This target's chain ends in two leucines, just beyond a helix rich in acidic residues, so a greasy tip sits beside negative charge. It is a phage tail protein from the Klebsiella/Raoultella group, and the sequence may be only one of its domains. The binder is an antibody Fv. Every structure here was computed, and each verdict on binding was read from those models, not measured at the bench.

Target: MSFTIKKKVTPIKVYHTLQGAAIAGDSEEISVVYEVTSILSLSDLVGVAEYTVTPEGAAMSGRGELPFVYSGTGNPLEEAEKELKEGLL

Starting design, heavy chain then light chain: VH: QVQLQQSGPGLVKPSQTLSLTCAISGDSIISSSRYWNWIRQSPSRGLEWLGRIHYRFSEQNDYALSVKSRITINPDTSKNQFSLQLNSVTPEDTAVYYCARSRRFGGSYFDIWGQGTLVTVSS VL: DIQMTQSPSSLSASVGDRVTITCRASQTIHDELAWYQQKPGKAPKLLIYAANDLQSGVPSRFSGSGSGTDFTLTISSLQPEDFATYYCQQGDRGRTFGQGTKVEIK

Predicted structure:
Amino acid sequence: MSFTIKKKVTPIKVYHTLQGAAIAGDSEEISVVYEVTSILSLSDLVGVAEYTVTPEGAAMSGRGELPFVYSGTGNPLEEAEKELKEGLL
Amino acid sequence: QVQLQQSGPGLVKPSQTLSLTCAISGDSIISSSRYWNWIRQSPSRGLEWLGRIHYRFSEQNDYALSVKSRITINPDTSKNQFSLQLNSVTPEDTAVYYCARSRRFGGSYFDIWGQGTLVTVSS
Amino acid sequence: DIQMTQSPSSLSASVGDRVTITCRASQTIHDELAWYQQKPGKAPKLLIYAANDLQSGVPSRFSGSGSGTDFTLTISSLQPEDFATYYCQQGDRGRTFGQGTKVEIK
């Protein structure tokens, strides 16, 4: 399961054919999809989840890891997603 | 609706320990999506972030280098509070001390502040 | 260590004026910049985060712009309650504040 938020970001334009010269682009508002993809570890009510971050139109997703507190019952993927969403707001 | 209420003595002698407490209402310290911070303000140094904690993941705690050797920030989950202890104070530690809330992910921004406590370090 | 420099240190303005305050970072902080308002005897109040995001409950006459190293806070039409000191703060690497800009009545 995933959730979407709108974020204001400032991209960096990288010009590969100019030996990687870069300039900051303008600030823009984009939709970003967050998805918790797996539980990497879960022990003693402490877990680590893996998640992806996908800006609208992205060719590749970013990836991150999330330490989270598990209640001990229910789906740990859903609990990790809730913690990620709340921690971004 | 969310409020941070500070308490603690306003006068501390040099070489002693400064101790302050921040009580949280309208939110919970065990909200795993938050960091709990201390910031101070003085005429000579301006606003200065001191440190932050997570109530459960102590490896995510972080402290300003200028105070790292003297500072302790602890949660008290039973009282919905967190504390500041700053050891071996000097007159240079005279400031208004604020507790503040920040979100766990994204940039470090302080959206809720305590009322401030003037702490004077003087003989 | 990222230094934050505000300009000007103080300014005088009248109600209704457009007010602009600038903040410069010593290194790129991307868009990880906040603006705070502080009145005497009060805690700072968050106005703008992420360079140009308006905090909930903050009047729309406040706006932020910029990225990288140069940032601007704008008050489109100054109100009597806006006379205060304004601080920028970077949250990218560490948490450093500017020295403040005092906005005074002319």

Binder residues carry the prefix H: or L: and are numbered sequentially along each chain; target residues carry no prefix. In the starting model, the heavy chain covered the helix around Glu83 and Glu86, the tail at Leu88 and Leu89, and the strand from Leu66 to Val69. The light chain sat over Lys8. Each mutant below was built on the working design, meaning the best one so far.

The first mutant combined H:S32N, in the first heavy-chain loop (CDR-H1), with L:D53E, in the second light-chain loop (CDR-L2). It was predicted to diminish binding, and the working design stayed as it was. H:Ser32 had hydrogen-bonded to Glu83, and L:Asp53 had formed a salt bridge with Lys8. Both replacements could in principle keep similar chemistry, but neither was placed reliably, so the contacts don't explain the loss.

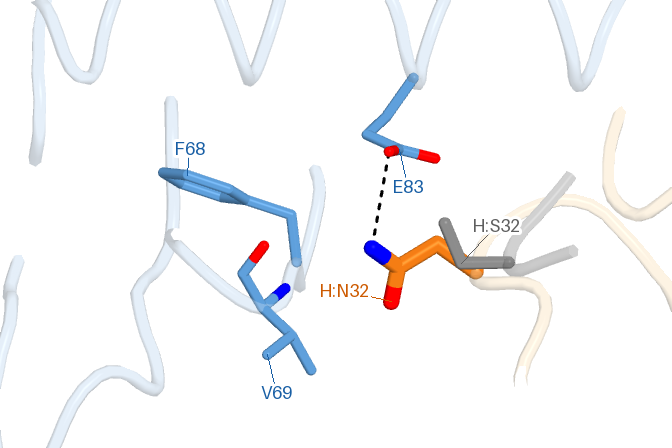
Close-up of H:S32N near Phe68, Val69 and Glu83, with the old side chain gray, the new one orange and the target's residues blue. Here and below, any dashes link polar atoms that lie close in one sampled model; the discussion ignores those that don't recur across predictions.

Next came H:S32E with H:R104N, the latter in the third heavy-chain loop (CDR-H3). This mutant underperformed the working design in silico and was dropped. H:Arg104 had made a salt bridge with Glu83 and a hydrogen bond to the backbone of Pro67. The new contacts could not be read with confidence, but the pair puts an acid near Glu83 and removes a positive charge there, which probably hurt.

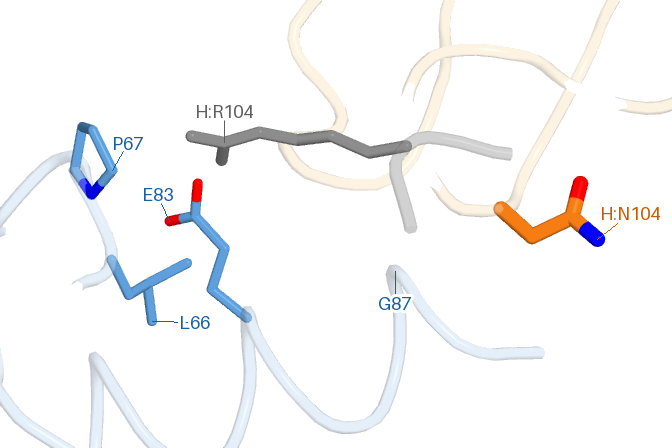
Close-up of H:R104N, laid onto the earlier design's pose, with Leu66, Pro67, Glu83 and Gly87.

L:N52S and L:D53N changed two neighbors in CDR-L2. Together they were predicted to boost binding, and both were carried forward. L:Ser52 still lay against Lys8, as the asparagine had. L:Asn53 gave up the salt bridge with Lys8 but gained a hydrogen bond to that residue's backbone. That new bond may have offset the lost charge pairing, though the two changes were not separated.

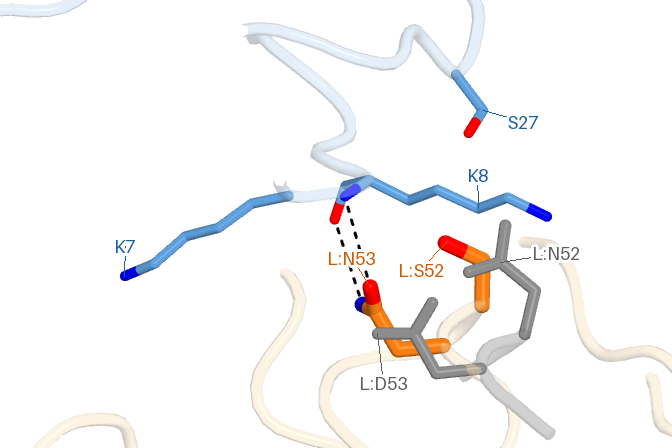
Close-up of L:D53N and L:N52S beside Lys7, Lys8 and Ser27.

The following mutant carried H:S33L in CDR-H1 and H:F105H in CDR-H3. Predicted binding fell sharply, and the working design was kept. H:Ser33 had rested against Glu86, while H:Phe105 had covered Leu66, Leu84, Gly87 and Leu88 and paired backbone to backbone with Gly87. Neither new side chain had a trustworthy position. Histidine is more polar than phenylalanine, a likely handicap among leucines.

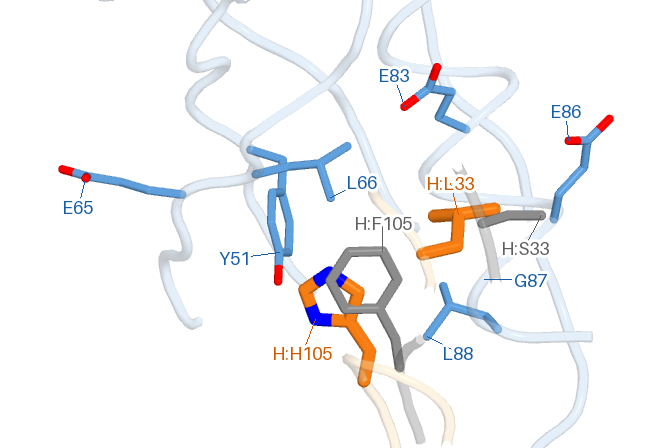
Close-up of H:F105H and H:S33L with Tyr51, Glu65, Leu66, Glu83, Glu86, Gly87 and Leu88.

H:R104F and L:S52K were then tried together, and the mutant underperformed by a wide margin in silico; neither change was kept. H:Arg104 had been holding Glu83 through its charge and the Pro67 backbone through a hydrogen bond, and L:Ser52 had sat against Lys8. The replacements were not modelled clearly. Phenylalanine cannot form a salt bridge, and a lysine near Lys8 would be expected to repel it.

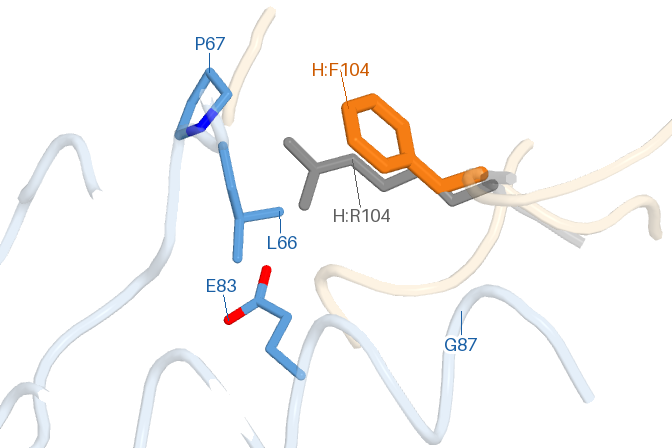
Close-up of H:R104F, laid onto the earlier design's pose, with Leu66, Pro67, Glu83 and Gly87.

With H:F105R and L:S52D, binding was again predicted to diminish greatly, so the working design did not move. The arginine took the place of the phenylalanine that had covered Leu66, Leu84 and Leu88, and the aspartate replaced the small serine beside Lys8. No reliable new contacts emerged. A charged side chain among those leucines is a plausible cause; an acid near Lys8 is not an obvious one.

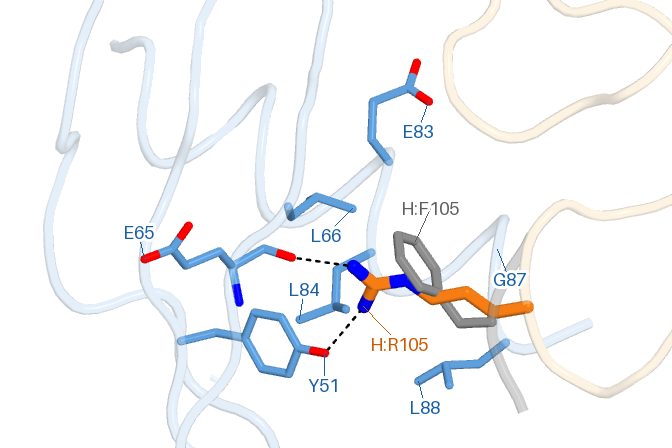
Close-up of H:F105R with Tyr51, Glu65, Leu66, Glu83, Leu84, Gly87 and Leu88.

L:S52P and L:N53L returned to the CDR-L2 pair. The mutant was predicted to diminish binding and was set aside. L:Pro52 still lay against Lys8, but L:Leu53 had no lasting contact with the target, whereas L:Asn53 had hydrogen-bonded to the Lys8 backbone. Leucine's side chain cannot make such a bond, which probably contributed. L:Ser67, in the framework, also lost its contact with Thr10, while H:Arg103 gained one with Leu89.

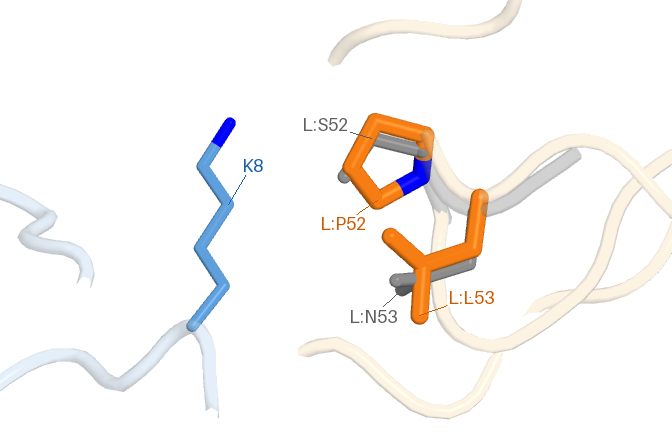
Close-up of L:S52P and L:N53L at Lys8, with the old binder laid onto the new pose.

In the next mutant, H:S33T was paired with L:A50P in CDR-L2. It underperformed heavily in silico, and the working design stood. H:Ser33 had rested against Glu86, and L:Ala50 had made only slight contact with Lys8. The new side chains could not be placed with confidence. Threonine is bulkier than serine, so crowding near Glu86 is possible, but the proline may be equally to blame.

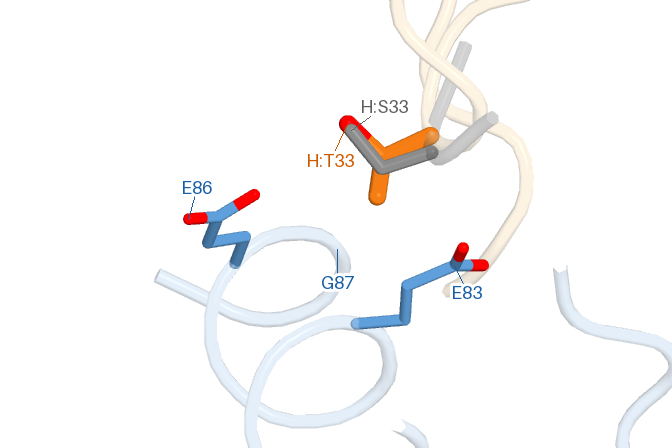
Close-up of H:S33T near Glu83, Glu86 and Gly87.

H:F57L, in the second heavy-chain loop (CDR-H2), came with L:D31S in the first light-chain loop (CDR-L1). Predicted binding was essentially unchanged, and the mutant was not adopted. H:Leu57 touched the same four residues as the phenylalanine: Val46, Pro67, Phe68 and Val69. Both side chains are hydrophobic, which may be why the swap was tolerated. L:31 had only a light touch on the target before and after.

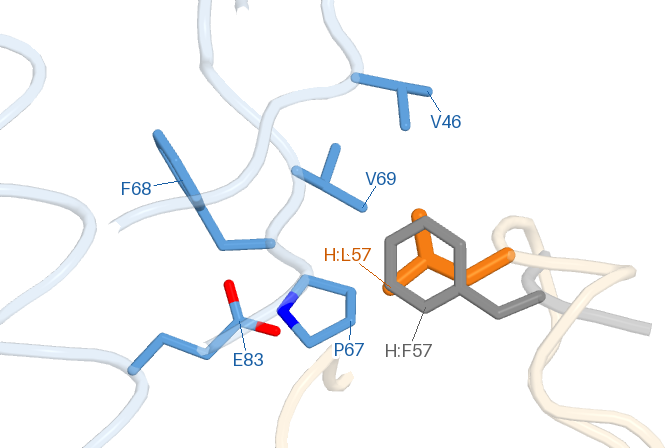
Close-up of H:F57L with Val46, Pro67, Phe68, Val69 and Glu83.

H:S32P and L:N53Y followed. This mutant was predicted to diminish binding severely, leaving the working design in place. The changes replaced the serine that hydrogen-bonded to Glu83 and the asparagine that bonded to the Lys8 backbone, and neither newcomer had a dependable pose. Proline's side chain cannot hydrogen-bond, and tyrosine is much larger than asparagine; either could have done the damage.

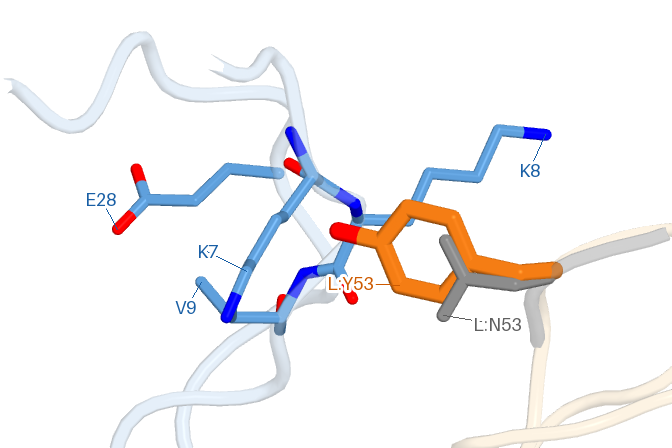
Close-up of L:N53Y, laid onto the earlier design's pose, with Lys7, Lys8, Val9 and Glu28.

Two CDR-H3 changes, H:R103T and H:F105R, came next. The mutant fell far short of the working design in silico and was discarded. H:Arg103 had hydrogen-bonded to the Leu88 backbone near the target's tail, and H:Phe105 had covered the leucines beside it. The new contacts were unclear. Threonine is much shorter than arginine, and the arginine at 105 again put charge in a greasy place.

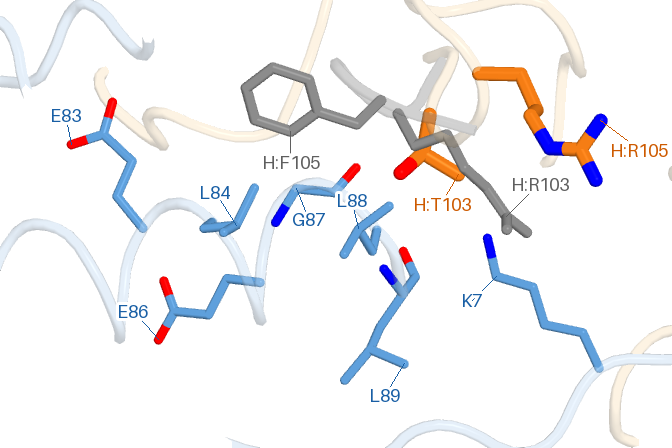
Close-up of H:F105R and H:R103T, laid onto the earlier design's pose, with Lys7, Glu83, Leu84, Glu86, Gly87, Leu88 and Leu89.

H:Y55F in CDR-H2 was joined to H:F105S in CDR-H3. A large drop in binding was predicted, and nothing was carried forward. H:Tyr55 had only brushed Val69, whereas H:Phe105 had a broad contact with Leu66, Leu84, Gly87 and Leu88. The model gave no firm replacement contacts. Serine is small and polar, so it probably could not cover that greasy patch.

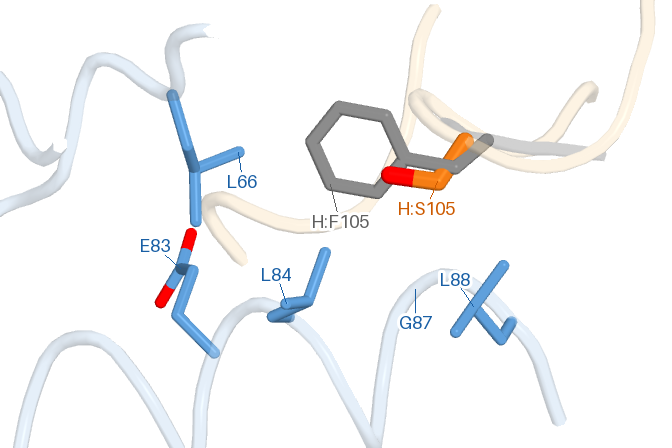
Close-up of H:F105S with Leu66, Glu83, Leu84, Gly87 and Leu88.

The next mutant held H:R34K in CDR-H1 and H:Q60R in CDR-H2. It was predicted to bind far less well, so the working design remained. H:Arg34 had hydrogen-bonded to the Glu86 backbone, while H:Gln60 had met Pro67 only lightly. Neither new residue was confidently placed. Lysine keeps the positive charge but has fewer hydrogen-bonding groups than arginine, which may matter here.

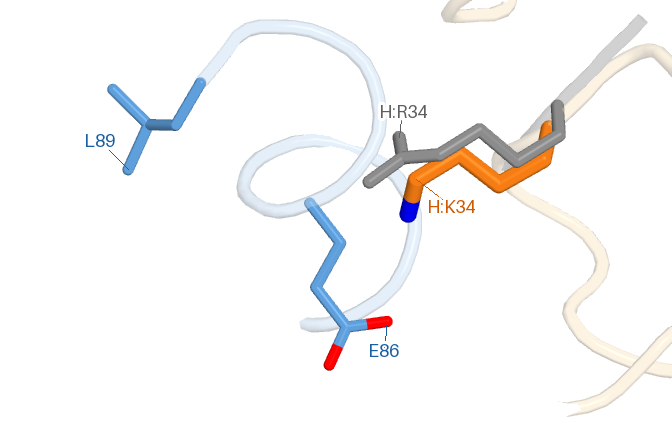
Close-up of H:R34K near Glu86 and Leu89.

H:S33G and H:F105L were tested as a pair. The mutant outperformed the working design in silico and replaced it. H:Gly33 left only a light touch on Glu86 and Gly87. H:Leu105 kept Leu84, Gly87 and Leu88 and the backbone pairing with Gly87, though it lost Leu66. H:Arg56 also lost a hydrogen bond to the Asp44 backbone. Leucine is smaller than phenylalanine but still hydrophobic, which could suit this patch; the glycine's share is unknown.

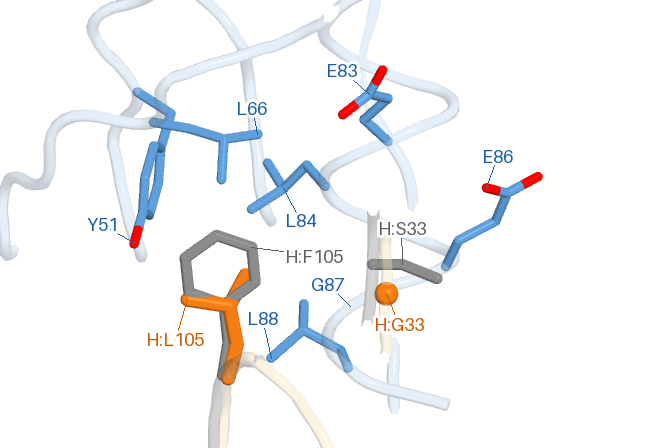
Close-up of H:F105L and H:S33G with Tyr51, Leu66, Glu83, Leu84, Glu86, Gly87 and Leu88.

H:R103Y was combined with L:A50D. Binding was predicted to improve, and both changes entered the working design. H:Arg103 had hydrogen-bonded to the backbone of Leu88 and Leu89; H:Tyr103 instead lay against Gly87, Leu88 and Leu89. L:Asp50 formed a salt bridge with Lys7, where alanine had only grazed Lys8. H:Tyr109 and H:Asp111 now touched Leu89, and L:Asp31 hydrogen-bonded to the Thr10 backbone. An aromatic ring against leucines and an acid facing a lysine are both sensible matches, but their shares cannot be divided.

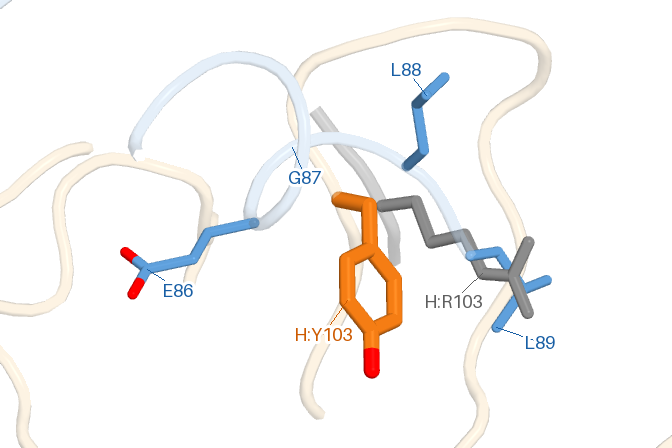
Close-up of H:R103Y with Glu86, Gly87, Leu88 and Leu89.

H:Y103K and L:Q55E, the latter in CDR-L2, formed the next mutant. It underperformed in silico and was rejected. H:Lys103 still reached Leu88 and Leu89 and hydrogen-bonded to the Leu88 backbone, but the contact with Gly87 was gone. H:Tyr109, H:Asp111 and L:Tyr49 all let go of Leu89, and L:Glu55 lost the faint contact its glutamine had made there. Lysine lacks tyrosine's aromatic ring, which probably left the tail less well covered.

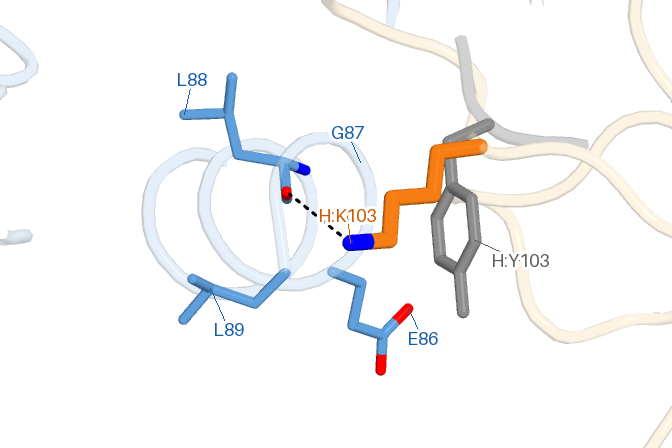
Close-up of H:Y103K with Glu86, Gly87, Leu88 and Leu89.

L:D31A and L:D50A removed two acids from the light chain. The mutant was predicted to diminish binding drastically, and the working design was retained. L:Asp31 had hydrogen-bonded to the Thr10 backbone, and L:Asp50 had made the salt bridge with Lys7. L:Ala31 held no stable contact, and L:Ala50 only skimmed Lys8. Alanine can supply neither interaction through its side chain, the likely reason for the drop.

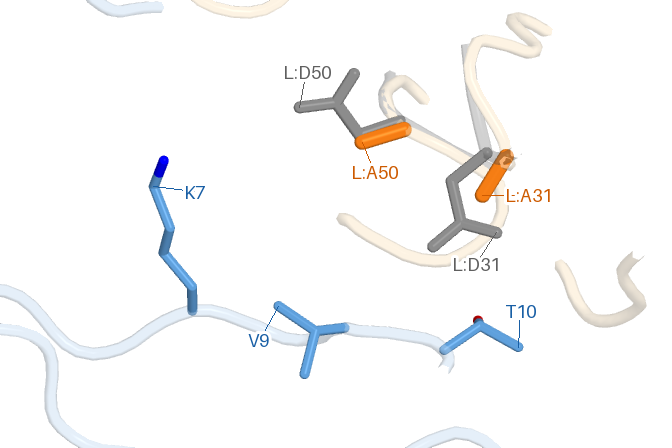
Close-up of L:D50A and L:D31A with Lys7, Val9 and Thr10.

The overall best was therefore the design carrying H:S33G, H:R103Y, H:F105L, L:A50D, L:N52S and L:D53N. It was predicted to bind far better than the start, although its modelled interface earned only moderate confidence.

Final design, heavy chain then light chain: VH: QVQLQQSGPGLVKPSQTLSLTCAISGDSIISSGRYWNWIRQSPSRGLEWLGRIHYRFSEQNDYALSVKSRITINPDTSKNQFSLQLNSVTPEDTAVYYCARSYRLGGSYFDIWGQGTLVTVSS VL: DIQMTQSPSSLSASVGDRVTITCRASQTIHDELAWYQQKPGKAPKLLIYDASNLQSGVPSRFSGSGSGTDFTLTISSLQPEDFATYYCQQGDRGRTFGQGTKVEIK

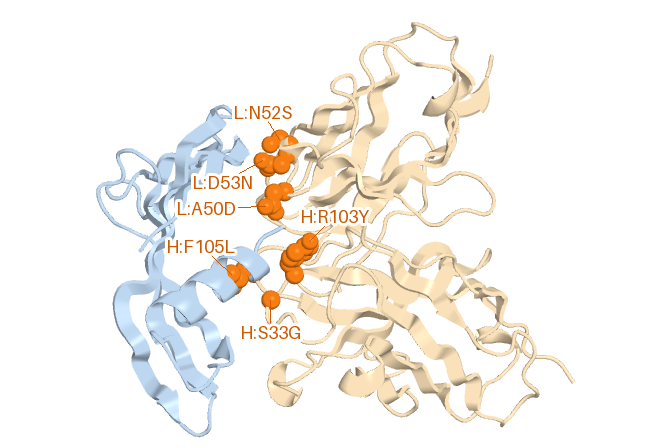
The whole final complex, with the target pale blue, the binder pale orange and the side chains that differ from the start shown as orange spheres.

Taken together, the predictions favor a heavy chain that covers the greasy tail and grips the helix, and a light chain that answers the lysines. At H:105 they favor a hydrophobic side chain: leucine was in a winning pair, while histidine, arginine and serine all appeared in heavy losses. At H:103, tyrosine over Leu88 and Leu89 looked better than arginine or lysine, with partner changes clouding both comparisons. H:Arg104, facing Glu83, is best left alone, since neither asparagine nor phenylalanine did well there. The same caution covers H:Ser32 and H:Arg34, and H:33 seems to want something small. H:57 needs a hydrophobic residue, but phenylalanine and leucine looked interchangeable.

On the light chain, an acid at L:50 to meet Lys7 is favored, and L:Asp31 is worth keeping beside it, although the two were only removed together. Near Lys8, a small serine at L:52 and an asparagine at L:53 served best. Above all, the predictions advise against charge among the leucines, acids near Glu83 and extra positive charge near Lys8. Because most changes were made in pairs, these remain leanings rather than proofs.